# Nanobody substitutions against a DUF4128 protein

The target is a DUF4128 domain-containing protein from Methylorubrum extorquens, or possibly one domain of it. The binder is a 116-residue nanobody. Every structure and binding outcome described here is computed rather than measured.

Target sequence: MSVDAAIQAALYEHLKRLTLPTALPLAPEGKSFDAGGKAYLRPAYLPAEASAPHIPFDGDAEHVGLYQISVFWPAGKGIADPLAVADAIRAHFARGTEFRLNGIDLRILREPSTLPAVQEPSWLQIPVRVPWWACVTADA

Starting nanobody: QVQLVESGGGLVRTGGSLRLSCAASGSSLSLDLVKWYRQAPGLQREWIATIFRDGSTRYASSVEGRFTGSRENEETVYLYLNNLEPEDTAVYYCEVIDVDTLESYWGQGTQVTVSS

This is the structural model for those sequences.
Amino acid sequence: MSVDAAIQAALYEHLKRLTLPTALPLAPEGKSFDAGGKAYLRPAYLPAEASAPHIPFDGDAEHVGLYQISVFWPAGKGIADPLAVADAIRAHFARGTEFRLNGIDLRILREPSTLPAVQEPSWLQIPVRVPWWACVTADA
Amino acid sequence: QVQLVESGGGLVRTGGSLRLSCAASGSSLSLDLVKWYRQAPGLQREWIATIFRDGSTRYASSVEGRFTGSRENEETVYLYLNNLEPEDTAVYYCEVIDVDTLESYWGQGTQVTVSS
Repeated sequence: MSVDAAIQAALYEHLKRLTLPTALPLAPEGKSFDAGGKAYLRPAYLPAEASAPHIPFDGDAEHVGLYQISVFWPAGKGIADPLAVADAIRAHFARGTEFRLNGIDLRILREPSTLPAVQEPSWLQIPVRVPWWACVTADA
Repeated sequence: QVQLVESGGGLVRTGGSLRLSCAASGSSLSLDLVKWYRQAPGLQREWIATIFRDGSTRYASSVEGRFTGSRENEETVYLYLNNLEPEDTAVYYCEVIDVDTLESYWGQGTQVTVSS
């Protein structure tokens, strides 16, 4: 498994643990997704360029990037509910949150940012950007 | 404009110690994430340490136990190099990443030379 795939999987697994009063489906990255006109979340993995080469799984390496989780809400329903979802995402990825999966240590670097809403014909999108740091260690 | 300056390098004998510093000046860029690297001539740049805003640290296994990072304040971090060996000879760099844009800022580097 590539380092990017491992980091993305760790972020996604943490996202899956998000608890909302009404559960929202997660659109898988790189696949088509039919929301059926209902609200959903879309994550996007946005790694920074590596500053040094790394040796997968038998050498130490560190990585930095953003994880963008967009709240997609049906248009015309106001902004309060999707902003509450954005707030829940920010709390779930609060600064200093640490988690580990498959030899990847992850830390959330700063309070996630809620970006300006993007109005589309059928959707209101509210992006939430989560800055992360990850380290791949040879020994778990 | 962000200006990063590494300092504290020099010539030491095997078993010696040095304190490197990475200081930001003339910038509003927070030192939320400071990364230390080194590069010996003809080799690829190697990550060696990360210092987080809260003062916690992570190290590459090649230097763990010998190198210690610490945060002096919002604008300065240190890297203490102990029990130095000739293999530690390299130019040492700090990198600061703007965690909102992922834009990277580097210093000019400071030379560390360890003689037998």

Residues are numbered sequentially along each chain, not by an antibody scheme. The target's site spans strands and adjoining loops, with nonpolar V64, L66, L109 and W133 among acidic D60, E62 and D105 and basic R107 and R110. The nanobody meets it with all three CDR loops and part of its framework. Each step alters the working design, the best nanobody so far, and is compared with it.

## S30D and V99P

Introducing S30D and V99P impairs predicted binding. In CDR1, S30 only grazes target R110, whereas aspartate forms a salt bridge with it. In CDR3, proline keeps valine's contact with R110 but trades target L109 for P131. Binder R53 also comes near the like-charged target R95. These changes may outweigh the new bridge, and neither substitution is kept.

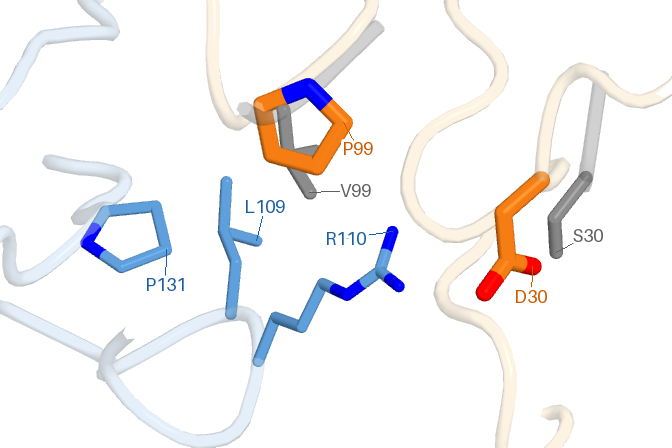
S30D and V99P are shown with target L109, R110 and P131, with old side chains gray, new ones orange and target residues blue. These views use one predicted model apiece and draw its polar contacts as dashes; a bond that most other predictions lack is treated as absent in the text.

## I97V and L102V

With I97V and L102V, predicted affinity is about the same. Both CDR3 side chains shrink but keep their partners: target V64 for position 97, and target A48, G65 and L66 for position 102. The extra bulk appears dispensable here, and the working design is unchanged.

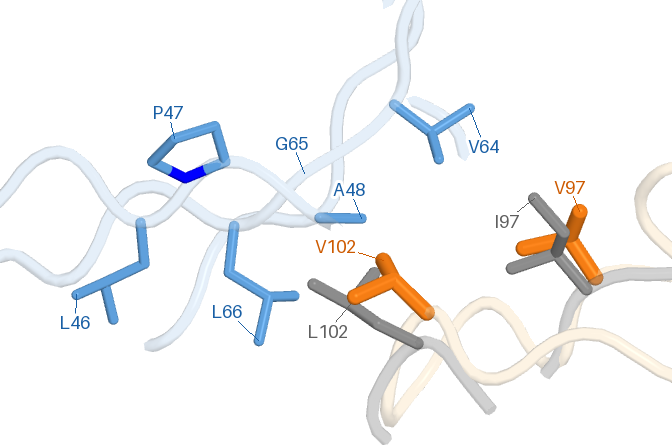
I97V and L102V are shown with target A48, V64, G65 and L66.

## I97R

The I97R variant's predicted affinity increases. Isoleucine touches only target V64. Arginine keeps that contact and adds hydrogen bonds to target S51 and the backbone of target E49. Its long chain probably lets it lie against the nonpolar surface while its polar tip reaches the loop. I97R enters the working design.

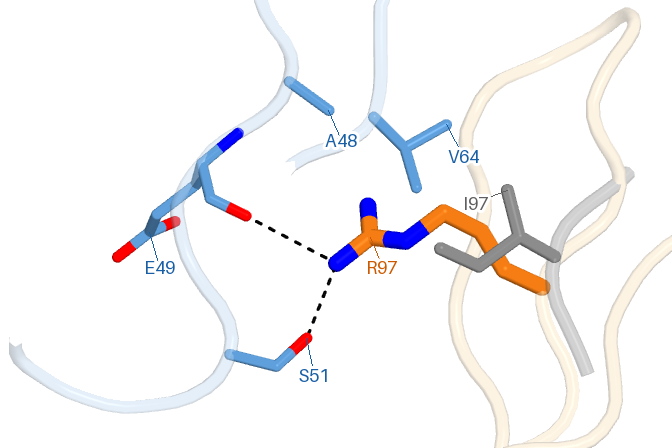
I97R is shown with target A48, E49, S51 and V64.

## L31D

If L31D is introduced, predicted binding changes little. Neither side chain at this CDR1 position makes a steady target contact, although nearby binder L33 loses contact with target V64 and W133. The substitution is not adopted at this step.

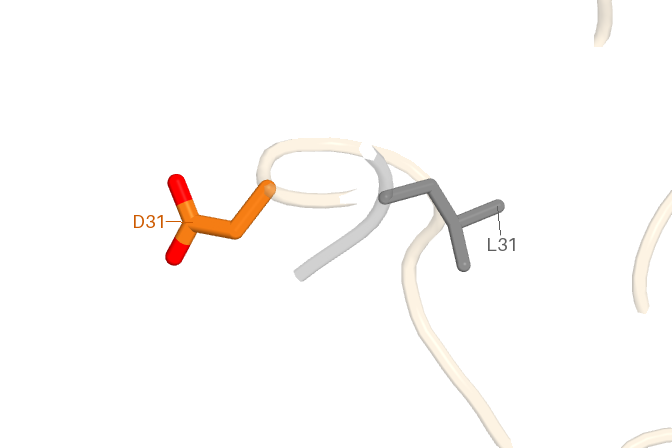
L31D is shown with no target residue close enough to draw.

## S56N

S56N leaves predicted affinity roughly level. In CDR2, serine hydrogen-bonds to target R107, while asparagine simply rests against it. That bond seems replaceable by contact from another small polar residue. Serine stays.

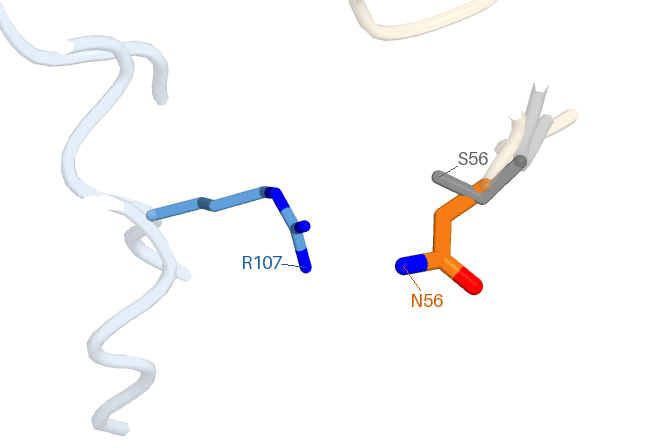
S56N is shown with target R107.

## D54N and R58F

The variant with D54N and R58F falls sharply in predicted affinity. Both substitutions remove a charge from CDR2. D54 forms a salt bridge with target R107, whereas asparagine has no steady contact. R58, paired with target E98 in this model, lies against target W133; phenylalanine touches W133 and target D105 but cannot form a salt bridge. Losing both bridges plausibly explains the drop, and the pair is discarded.

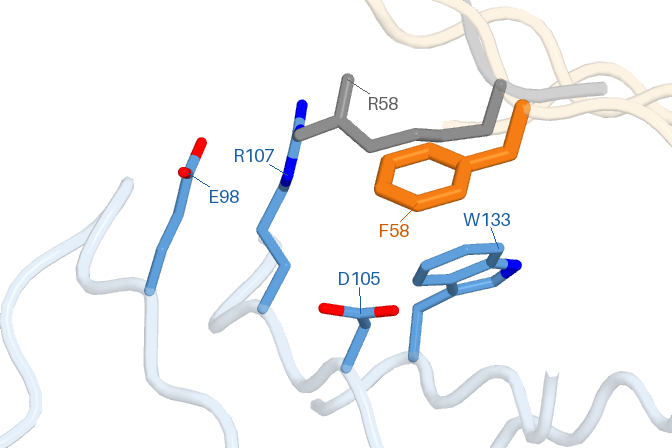
R58F is shown with target E98, D105, R107 and W133.

## D54F

Introducing D54F alone greatly impairs predicted binding. The aspartate that pairs with target R107 gives way to a bulky, uncharged ring, and the complex no longer has a reliable modelled arrangement. Lost charge, added bulk or both could be responsible. D54 stays.

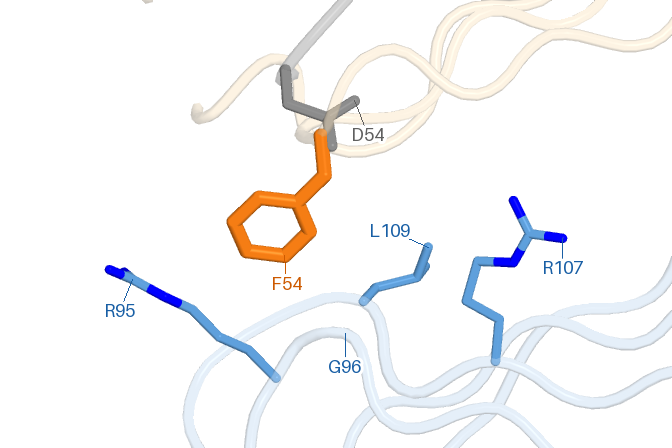
D54F is shown with target R95, G96, R107 and L109.

## L33M and D54E

With L33M and D54E, predicted affinity is much lower. Methionine in CDR1 retains target V64 and W133 but loses L109. Glutamate preserves the bridge to target R107, so that bridge alone does not secure the interface. Farther away, binder K35 loses packing against target E62, and Y37 and R45 lose contacts with target S51. Either longer side chain might shift how the nanobody sits, and neither is kept.

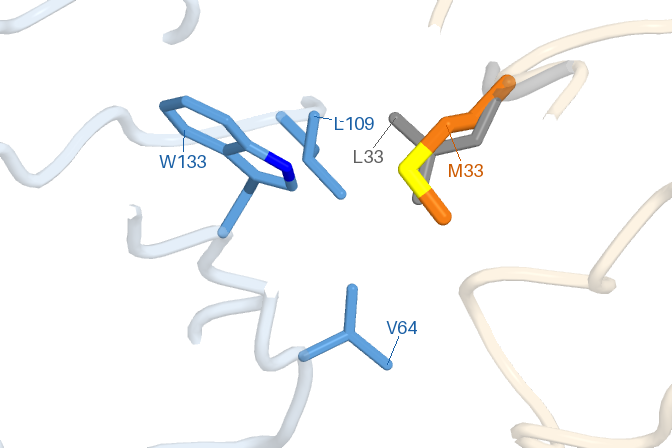
L33M is shown with target V64, L109 and W133.

## S30R and R97I

The variant with S30R and R97I has lower predicted affinity. Position 30 has no steady contact before or after. Restoring isoleucine at 97 keeps target V64 but removes the hydrogen bonds to target E49 and S51, and binder Y37 stops packing against S51. The reversal probably accounts for the decline, mirroring the gain from I97R. Both are dropped.

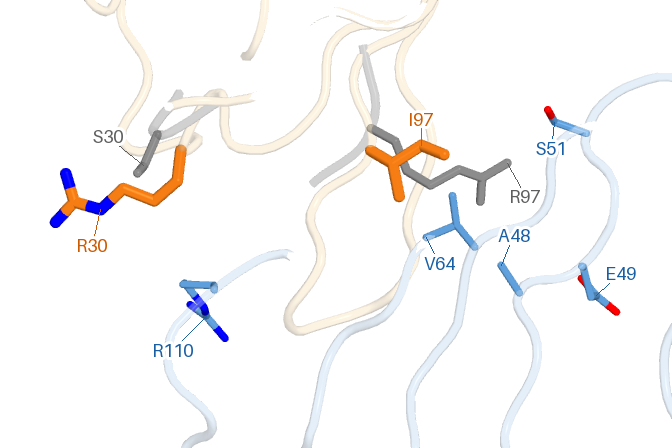
R97I and S30R are shown with target A48, E49, S51, V64 and R110.

## R97Y

Introducing R97Y weakens predicted binding. Tyrosine lies against target A48 and V64 but makes neither of arginine's hydrogen bonds. Binder Y37 also loses packing with target S51 and A52, and L33 with V64. Nonpolar contact apparently cannot replace the bonds to this loop, so R97 stays.

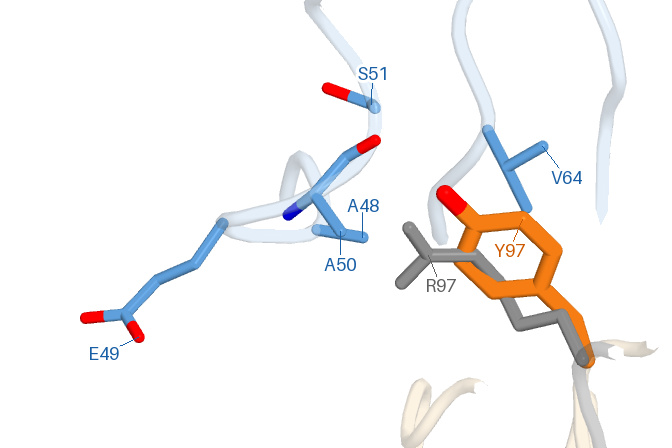
R97Y is shown with target A48, E49, A50, S51 and V64.

## S56V and V99Y

With S56V and V99Y, predicted affinity declines. Valine at 56 touches target R107 without a hydrogen bond, as the tolerated asparagine does. Tyrosine at 99 keeps target L109, gives up R110 and reaches V64 and P131, while binder L33 loses V64. Binder D32 and R97 gain contacts with target R110 and A48, respectively. The ring may crowd this patch, but its effect is not isolated. Neither substitution is kept.

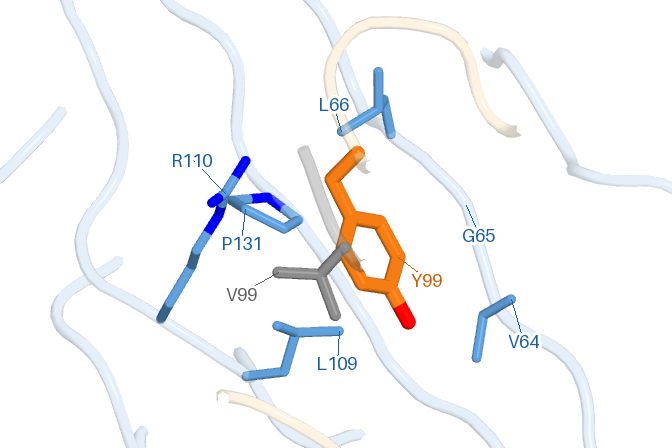
V99Y is shown with target V64, L109, R110 and P131.

## S30Y and T50H

The variant with S30Y and T50H drops steeply in predicted affinity, and its placement on the target is uncertain. S30 has no steady contact to lose, whereas T50 in CDR2 hydrogen-bonds to target E62 and touches W133. Histidine may be too large for that space, although tyrosine could also contribute. The pair is discarded.

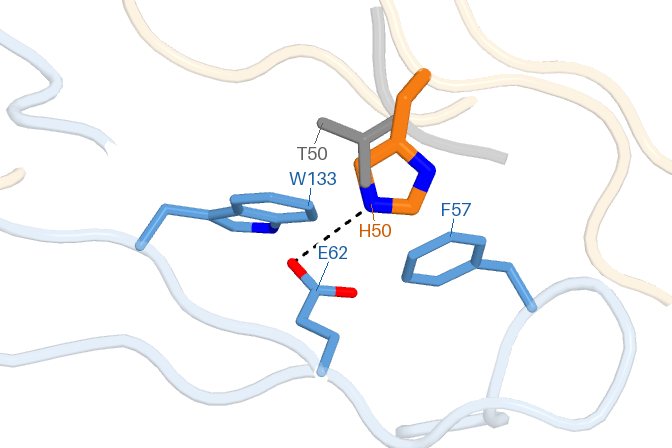
T50H is shown with target F57, E62 and W133.

## D32M

If D32M is introduced, predicted binding is essentially unchanged. This CDR1 aspartate now only brushes target R110, and methionine has no steady partner. Binder T50 gains a hydrogen bond to target W133, while L33 loses V64 and W133. Position 32 seems peripheral, and aspartate stays.

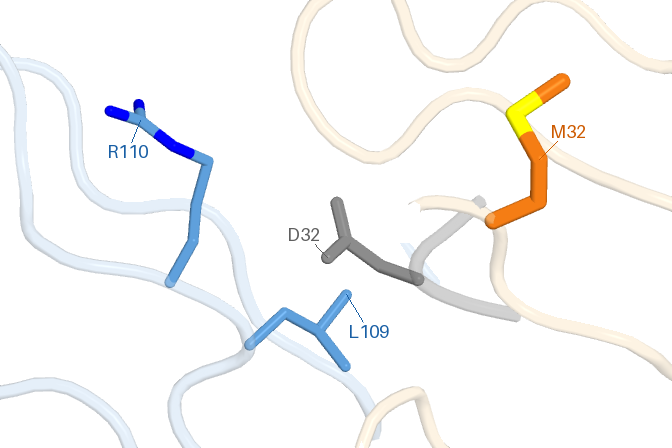
D32M is shown with target L109 and R110.

## L31D and R53M

With L31D and R53M, predicted affinity improves. Neither original residue has a steady contact. D31 now hydrogen-bonds to target R110 through its backbone, and M53 in CDR2 packs against target L109, although binder L33 loses W133. Because L31D alone makes little difference, the gain probably comes from R53M or the combination. Methionine offers the leucine a nonpolar partner and removes a positive charge from beside an arginine-rich surface. Both enter the working design.

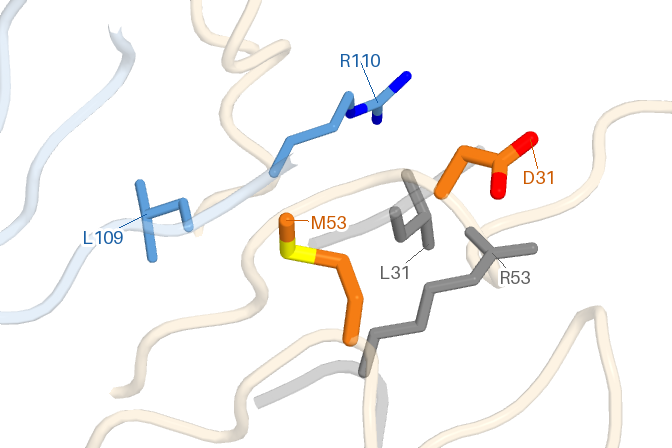
L31D and R53M are shown with target L109 and R110.

## S56R and L102V

The variant with S56R and L102V has far lower predicted affinity. Arginine at 56 bridges to target E98 but replaces the hydrogen bond to target R107 with a like-charge approach. Binder R58 loses its bridge to target D105, and D100 its packing against target R110. Valine at 102 keeps leucine's partners and was tolerated alongside I97V, making charge repulsion at 56 the likelier cause. Both are dropped.

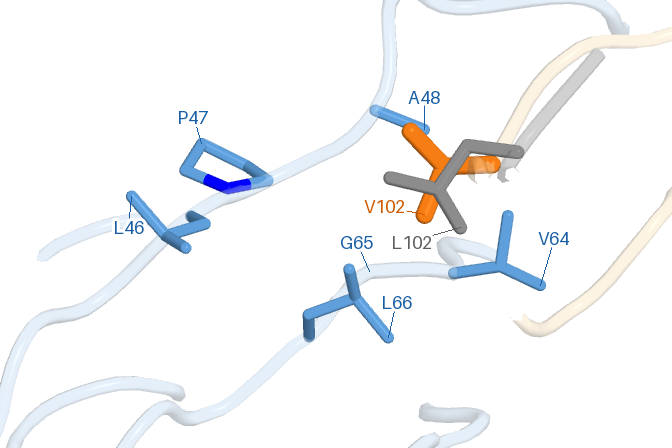
L102V is shown with target A48, V64, G65 and L66.

## D32W and R58L

Introducing D32W and R58L impairs predicted binding. Position 32 has no steady contact in either form. Leucine at 58 keeps target W133 but loses the bridge to D105. Binder D31, L33 and K35 also lose contacts with target R110, L109 and E62, respectively. As with R58F, the missing charge may matter, though the tryptophan could also disturb CDR1. Neither is kept.

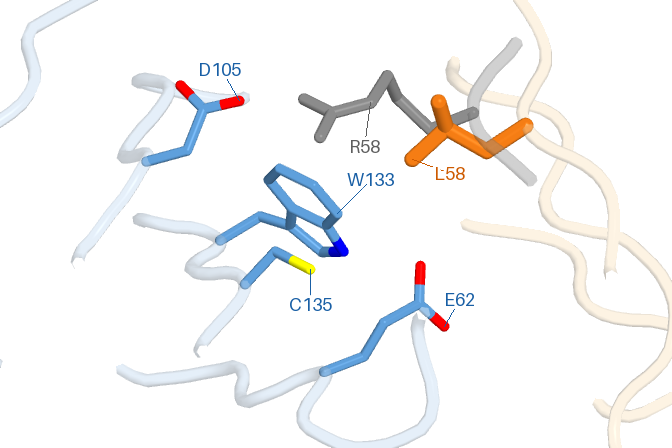
R58L is shown with target E62, D105, W133 and C135.

## F52I and R97H

With F52I and R97H, predicted affinity is greatly reduced. In CDR2, F52 spans target R107, L109 and W133, and isoleucine loses R107. Histidine at 97 bonds to target S51 and touches V64 but misses the E49 backbone. Binder W47 also loses target W133 and C135, and D100 its packing against R110. Both replacements may lack the necessary reach, and they are discarded.

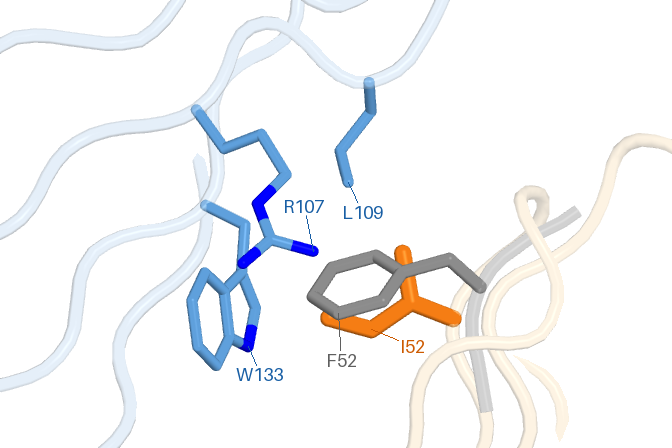
F52I is shown with target R107, L109 and W133.

## D100N and L102I

The variant with D100N and L102I decreases in predicted affinity. In CDR3, D100 packs against target R110 and forms a salt bridge with it, whereas asparagine offers only a hydrogen bond. Isoleucine at 102 keeps target A48, G65 and L66, so the lost charge is the more likely cause. Neither is kept.

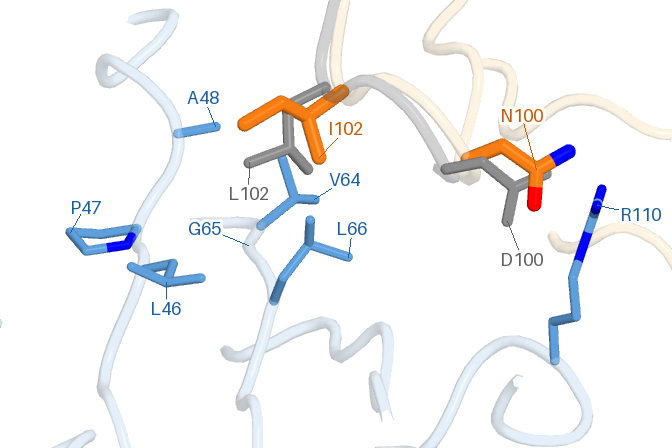
D100N and L102I are shown with target A48, G65, L66 and R110.

## What the predictions favor

The best design carries L31D, R53M and I97R. It is predicted to bind far better than the starting nanobody, with a confidently modelled interface.

Final nanobody: QVQLVESGGGLVRTGGSLRLSCAASGSSLSDDLVKWYRQAPGLQREWIATIFMDGSTRYASSVEGRFTGSRENEETVYLYLNNLEPEDTAVYYCEVRDVDTLESYWGQGTQVTVSS

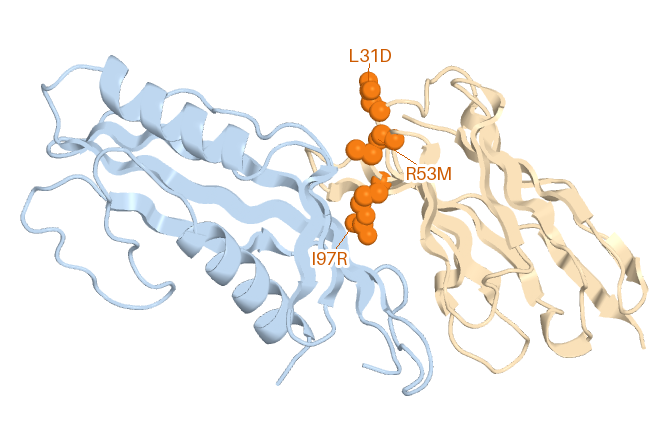
The final complex shows the target in pale blue, the binder in pale orange and side chains that differ from the start as orange spheres.

The predictions favor nonpolar cover for target V64, L109 and W133, supplied by binder L33, F52, M53 and V99, with L102 against target A48, G65 and L66. Position 97 does best with arginine, which bonds to both target E49 and S51. Binder K35, Y37, R45, W47 and T50 hold the region around target S51, D60 and E62, though only T50 is varied among them.

Around this core, the predictions favor complementary charge: arginine at 58 for target D105, aspartate at 100 for target R110, and a small polar residue at 56 beside target R107. Aspartate is also preferred at 54, although its bridge to R107 is not a steady contact in the final model. Positions 31 and 32 tolerate some change.

The changes to avoid are rings at 54 or 97 and, on the weaker evidence of paired substitutions, positive charge beside target R107, added bulk at 50 or 99, loss of the ring at 52, and loss of charge at 58 or 100.